Fitting a minibinder to a helical face of a predicted N-acetyltransferase

A protein surface that mixes leucines with charged side chains poses an awkward chemical problem. A binder has to cover the greasy patch without stranding the neighboring lysines, glutamates and exposed backbone groups, which need partners once water is displaced. The target here, a predicted N-acetyltransferase, offered such a surface to a helical minibinder of 94 residues. All structures and outcomes below came from a structural model, so they are plausible predictions that no experiment has checked.

Target sequence: MTNTFNIVEVRNSTDLEDTLKLFLKYVEYAGSLGINLAFQDISKELESMPGKYSPPTGELLLARDSTTGKPLACVGLRPLEGSYCEMKRLYVCEEARGLGLGTAMVKKIMEAGKSLGYKQIRLDTVPIMNDAVELYKKCGFETISAYYDTPLENTIFLGCQL

Starting binder sequence: SEKAEKMIDAFLLAVLIIRESRAQGIKTSEMQALLKEIDKALMEIYANPGDESKYEYMIKLIKKFRDAFKKEYEESGSKSPRLKELYEEINKLQ

Predicted complex (target, then binder):
Amino acid sequence: MTNTFNIVEVRNSTDLEDTLKLFLKYVEYAGSLGINLAFQDISKELESMPGKYSPPTGELLLARDSTTGKPLACVGLRPLEGSYCEMKRLYVCEEARGLGLGTAMVKKIMEAGKSLGYKQIRLDTVPIMNDAVELYKKCGFETISAYYDTPLENTIFLGCQL
Amino acid sequence: SEKAEKMIDAFLLAVLIIRESRAQGIKTSEMQALLKEIDKALMEIYANPGDESKYEYMIKLIKKFRDAFKKEYEESGSKSPRLKELYEEINKLQ
Repeated sequence: MTNTFNIVEVRNSTDLEDTLKLFLKYVEYAGSLGINLAFQDISKELESMPGKYSPPTGELLLARDSTTGKPLACVGLRPLEGSYCEMKRLYVCEEARGLGLGTAMVKKIMEAGKSLGYKQIRLDTVPIMNDAVELYKKCGFETISAYYDTPLENTIFLGCQL
Repeated sequence: SEKAEKMIDAFLLAVLIIRESRAQGIKTSEMQALLKEIDKALMEIYANPGDESKYEYMIKLIKKFRDAFKKEYEESGSKSPRLKELYEEINKLQ
């Protein structure tokens, strides 16, 4: 076997609860860098999850260590207006970095967006939070105009045709 | 830190309680209002590193959340095994 991780669609309560904890680790990481996410109403997102990430218009992915089953990464996709979707909450645990997992998660969620019929996938990021901009560009994302107002300084908006 | 991890675990527990209570038809409105305050308190902890009063305030909110849950859980008469587990877990937060 050549895979160090397995990526699954979140469809049961165990996977969902593990994904909720990874979302909270994402929030903790952002906070440690001085990024205030209060404007996003994190508590409401967590209590309603899978929420807008639900089939058939969304998707929620969880990666686990192939050997131990430990949750390593998560990412979600939710609808925007028209035929556009948004990638949200990409988080990779520190101990899992350097394994190509971030790229695998991005490619998998892009495949899901295409499979669901979306024409474009979008995201926003603050580069200090993670050095993912280069990863996104290698996956085909390019800088686009802001598609919503955010109070976070230095936010970069990226998009990719599906 | 160990204190920050405990706050994250408490926040997660509160989220799980609301989710299961809703699935069981138990009133969650007071718990949801408190979770919003807990969310804000957590952001204040991150914005003010080293300020112990922010942790103390979040702990106070978690205790209020526990009291609100205990009231609704006991009034409900719920037989959910998952909700019972969550009730036991939050009562360990002393």

The binder's first helix lay across target L20, L24 and L46, and its second ran past target S43 toward a loop. Each mutant was compared with the template, meaning the best design so far. Residues belong to the binder unless marked as the target's.

The first mutant combined I18L and R82L. I18 had packed against target E47, and R82, on the fourth helix, had formed a salt bridge with target E17. It scored below the template. L18 still met target E47, but L82 only grazed target E17. The missing ion pair was a plausible cost, though the two changes were not separated.

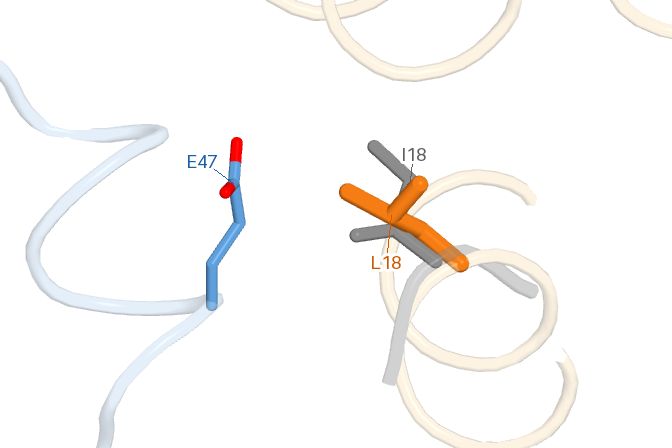
I18L beside target E47, with the old side chain gray, the new one orange and target residues blue. These views use one predicted model apiece and draw its polar contacts as dashes; only those that persist from model to model count as bonds in the text.

V15F and L16K altered neighbors on the first helix that had rested on target L46 and E17, respectively. This pair was far inferior by the score, and the model could not place the binder reliably. Lysine might have suited the nearby glutamate, but phenylalanine may have been too large for the valine's space.

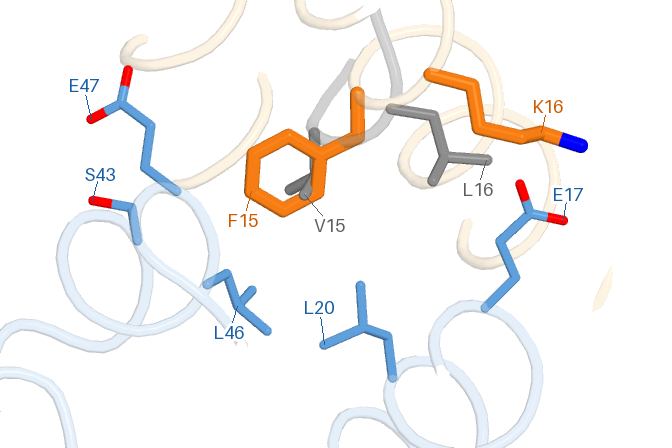
V15F and L16K with target E17, L20, S43, L46 and E47.

Next came L12F and L35F. L12 had nestled among target L20, K21 and L24, while L35 had touched target S43. The mutant scored far below the template. Both rings kept those partners, but D39 lost its hydrogen bond to the backbone of target S43, and M43 left target A38. The added bulk may have pushed the second helix out of position.

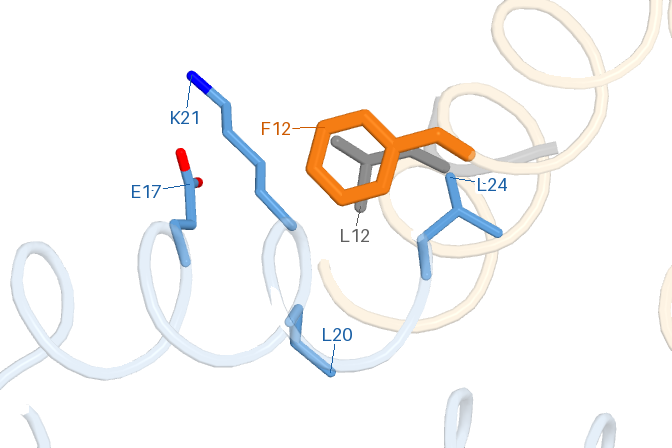
L12F with target E17, L20, K21 and L24.

V15F was then paired with R82T, replacing the valine against target L46 and the arginine bridging to target E17. The score fell far below the template's, with no dependable binding arrangement. Both mutants containing F15 had now behaved this way, which suggested crowding, although neither tested it alone.

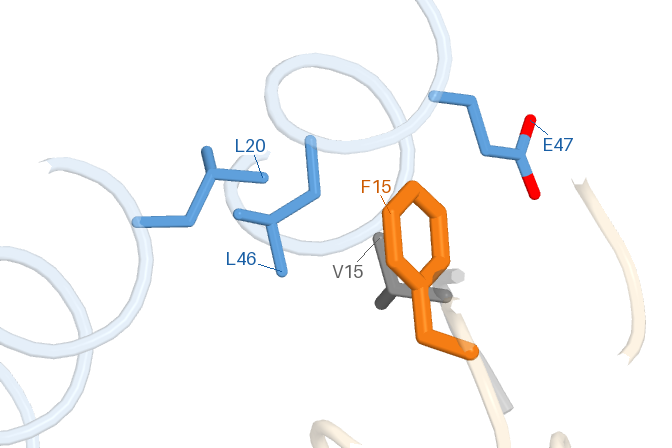
V15F with target L20, L46 and E47.

L12E and R19E introduced two acids. L12 had sat on the target's leucine patch, and R19 had packed on target L20 and E47 while hydrogen bonding to the backbone of target L46, E47 and M49. The result was far inferior by the score, and its placement was uncertain. Burying a carboxylate among leucines is expensive, and glutamate cannot donate hydrogen bonds to backbone carbonyls, so either change could have been responsible.

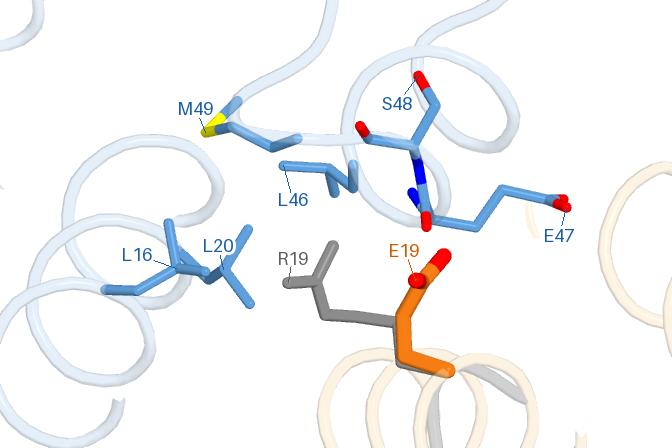
R19E, laid onto the earlier design's pose, with target L20, L46, E47 and M49.

On the second helix, L35Y and D39V replaced two residues touching target S43. D39 had hydrogen bonded to both its side chain and its backbone, while lying near the like charge of target D41. This mutant scored far below the template. Y35 made its own bond to the serine's backbone, but V39 could only pack, and R19 lost its bond to target L46. Removing the repulsion apparently did not make up for the disturbed hydrogen bonds.

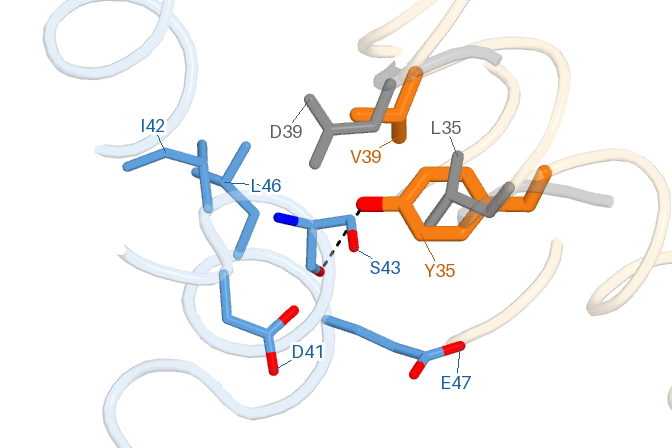
D39V and L35Y with target D41, I42, S43, L46 and E47.

D39E, made alone, lengthened that same serine-bonding acid by one methylene. It was superior by the score and became the template. E39 kept the bonds to target S43 and added packing and a backbone hydrogen bond with target I42, although it remained close to target D41. The extra reach probably let the carboxylate accept hydrogen bonds from more of the target's backbone, outweighing a few contacts lost elsewhere.

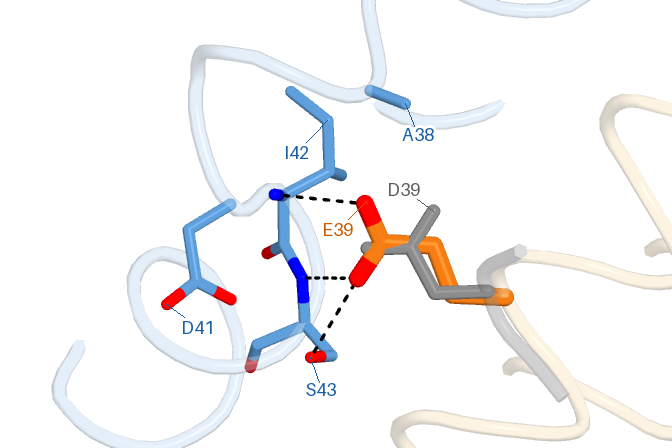
D39E with target A38, D41, I42 and S43.

R22L put a leucine where arginine had made a salt bridge with target E47. It scored far below the new template, and the model no longer settled on a trustworthy complex. Leucine offers a glutamate neither charge nor hydrogen bonds, so the ion pair probably helped locate this end of the helix.

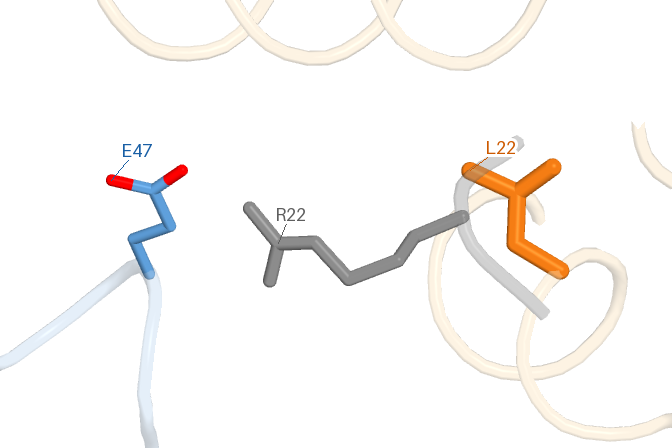
R22L beside target E47.

L35N and E39K followed. L35 had packed on target S43 and E47, and E39 had bonded to target I42 and S43. The mutant was far inferior by the score and lacked a reliable pose. Lysine might seem attractive near target D41, but it cannot accept hydrogen bonds from backbone amides, and asparagine offered less nonpolar surface than leucine.

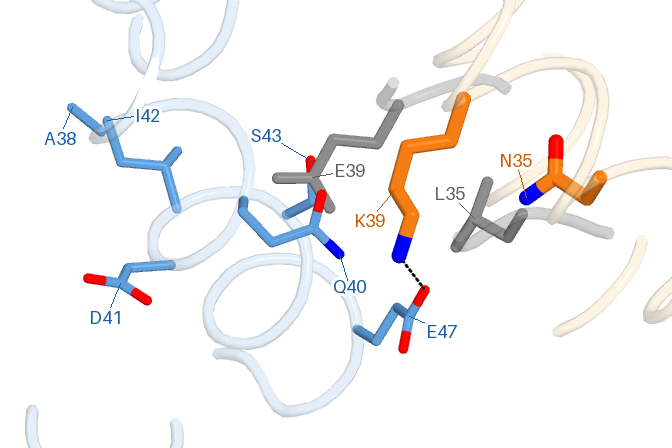
E39K and L35N with target D41, I42, S43 and E47.

R19S and Y46Q changed opposite ends of the interface, where R19 had held the backbone of target L46, E47 and M49, and Y46 had covered target V27, E28 and G31. Together they scored far below the template. S19 scarcely reached target E47, and Q46 retained only target G31. Both smaller side chains gave up contacts, and both may have contributed.

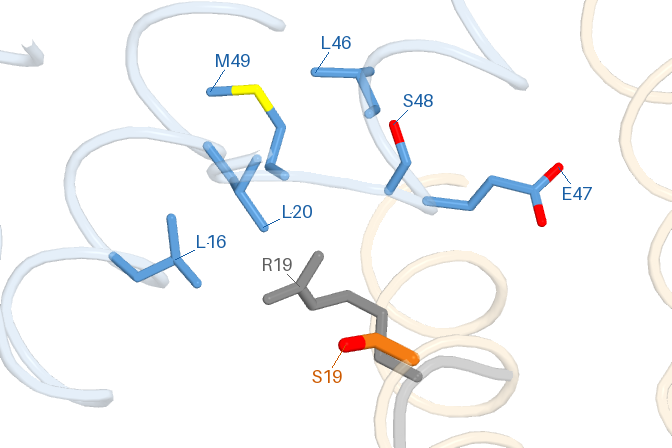
R19S with target L46, E47, S48 and M49.

E39K was also combined with Y46L, replacing the acid at target I42 and S43 and the ring over target V27, E28 and G31. By the score, this was far inferior. The binder shifted, K39 formed a salt bridge with target E47, and both new residues touched target F39. Meanwhile V15 came off target L46. The new ion pair seemingly could not compensate for losing the original fit.

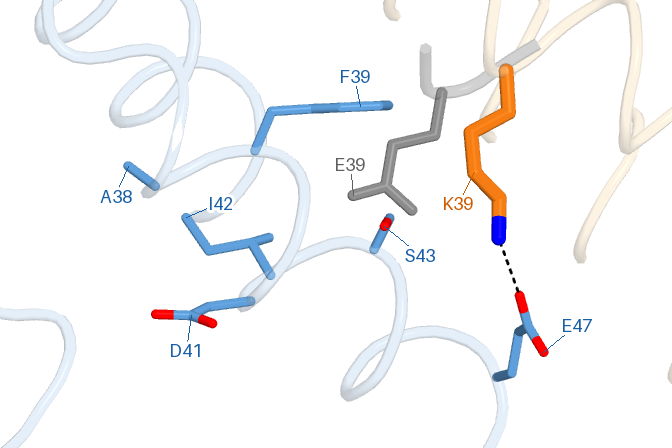
E39K with target F39, D41, I42, S43 and E47.

R22M substituted a long, flexible, neutral side chain for the arginine paired with target E47. It scored below the template, though less severely than R22L. M22 found no lasting partner. Both results pointed to the value of the salt bridge, but the contacts did not explain why methionine cost less.

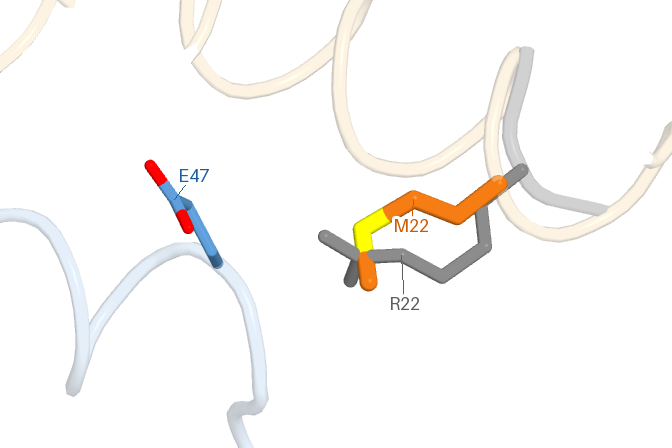
R22M beside target E47.

R19H placed an imidazole where arginine had bonded to the backbone of target L46, E47 and M49. This single change was inferior by the score. H19 kept the bonds to target L46 and E47 but only packed against target M49, and E5 and D9 lost their salt bridges to target lysines. The shorter donor may have required the whole helix to sit a little differently.

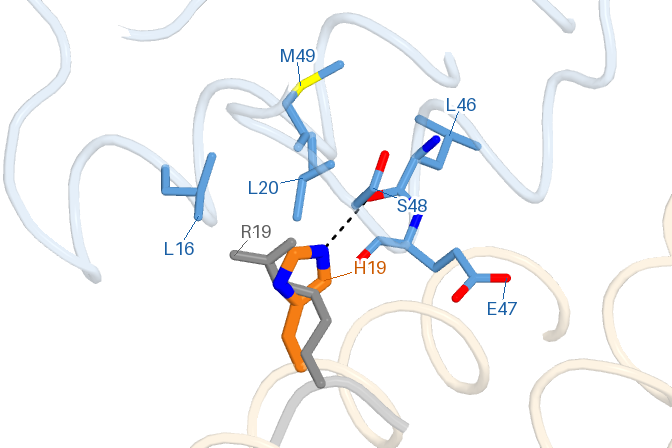
R19H with target L20, L46, E47 and M49.

F11W and R19H together changed that backbone-binding arginine and the phenylalanine lying on target L24, S43 and L46. The mutant scored far below the template and could not be positioned with confidence. Since R19H alone had been milder, tryptophan probably added to the damage, perhaps by overfilling the space between the target's helices.

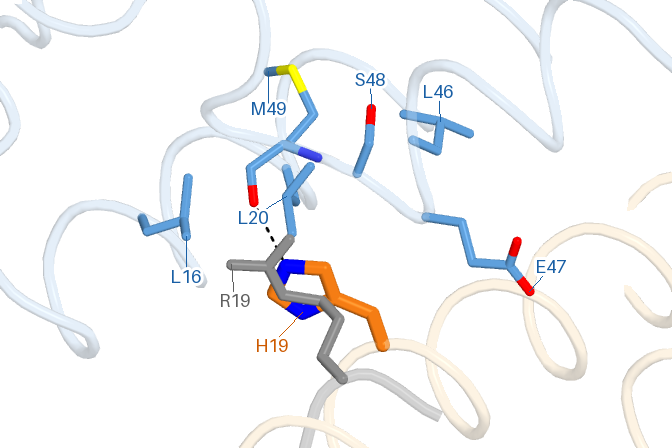
R19H with target L20, L46, E47 and M49.

R19K and E39I altered the residues bonding to the target backbone around L46 to M49 and at I42 and S43, respectively. This combination was inferior by the score. K19 still bonded to target E47 and M49 but not to target L46, and I39 merely packed on target S43. Keeping the positive charge at 19 was not enough, likely because hydrogen bonds were lost at both sites.

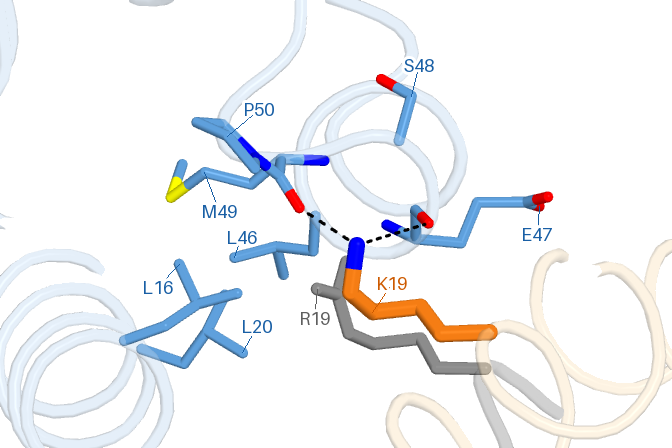
R19K with target L46, E47, S48 and M49.

K3Q and M43H came next. K3 had no persistent target contact, and M43 touched target V27 in this template. The mutant scored above the template and replaced it. Q3 stayed clear of the target, whereas H43 lay against the loop at target N36, L37 and A38. A flat, polar ring may suit that loop, though an indirect effect of K3Q could not be excluded.

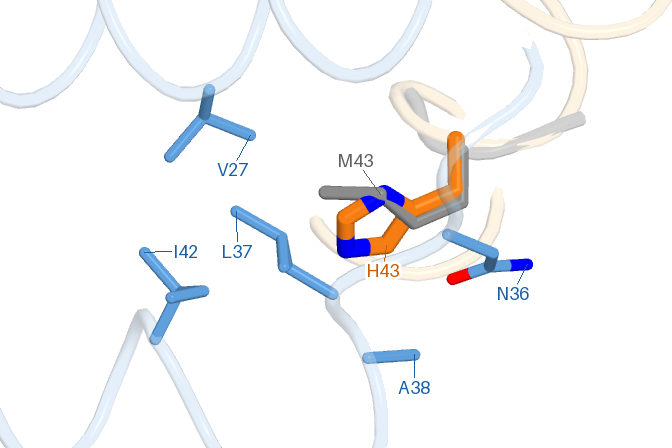
M43H with target V27, N36, L37 and A38.

L42M and A47G changed two second-helix residues, neither of which had consistently touched the target. The pair was superior by the score and was carried forward. M42 just brushed target V27, and G47 made no regular contact. Elsewhere I8 gained target K21, while H43 lost target N36 and E5 lost target K25. These small shifts did not explain the gain.

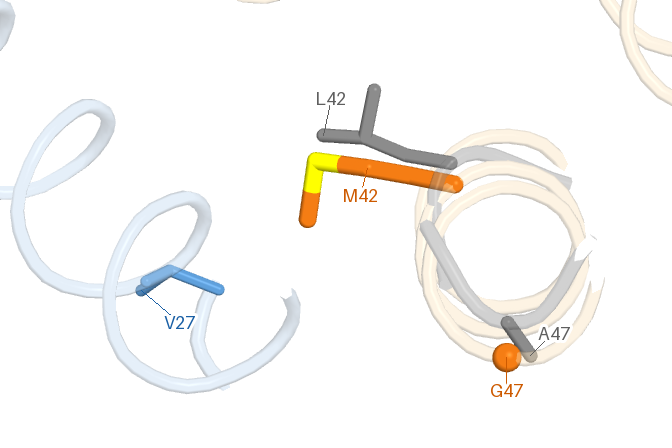
L42M and A47G with target V27.

I18V and Y46F trimmed a methyl group from the residue on target E47 and a hydroxyl from the ring over target V27, E28 and G31. The mutant scored about level with the template, which was kept. Both new residues retained their partners, suggesting that neither trimmed group was essential.

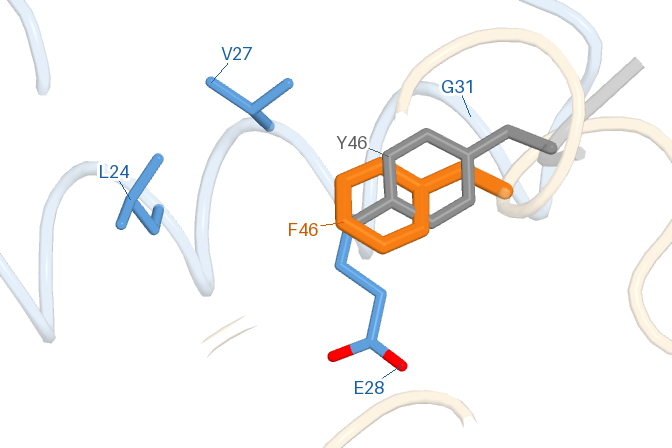
Y46F with target L24, V27, E28 and G31.

The best design therefore carried K3Q, D39E, L42M, M43H and A47G. It scored far above the starting binder, and its predicted interface was confident.

Final binder sequence: SEQAEKMIDAFLLAVLIIRESRAQGIKTSEMQALLKEIEKAMHEIYGNPGDESKYEYMIKLIKKFRDAFKKEYEESGSKSPRLKELYEEINKLQ

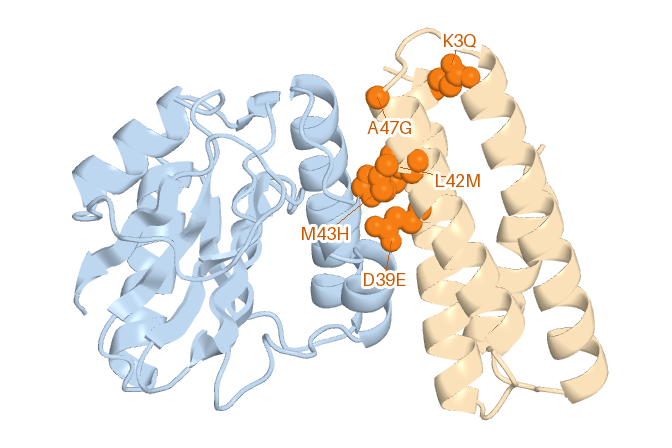
The whole final complex, with the target pale blue, the binder pale orange and side chains that differ from the start as orange spheres.

For this target, the predictions favor a nonpolar strip of I8, F11, L12 and V15 over target L20, L24 and L46, with L35 alongside on target S43 and E47. Mutants with larger rings at 11, 12, 15 or 35, or an acid at 12, fared poorly, though always with a second change present. The clearest preferences are polar: arginine at 19 to donate hydrogen bonds to the target backbone, arginine at 22 to pair with target E47, and glutamate at 39 to reach target I42 and S43. Shorter side chains at 19, neutral ones at 22, and lysine or nonpolar ones at 39 look best avoided. At the edges, the predictions more tentatively favor an aromatic ring at 46, histidine at 43 against the loop, acids at 5 and 9 facing target K21, and arginine at 82 facing target E17.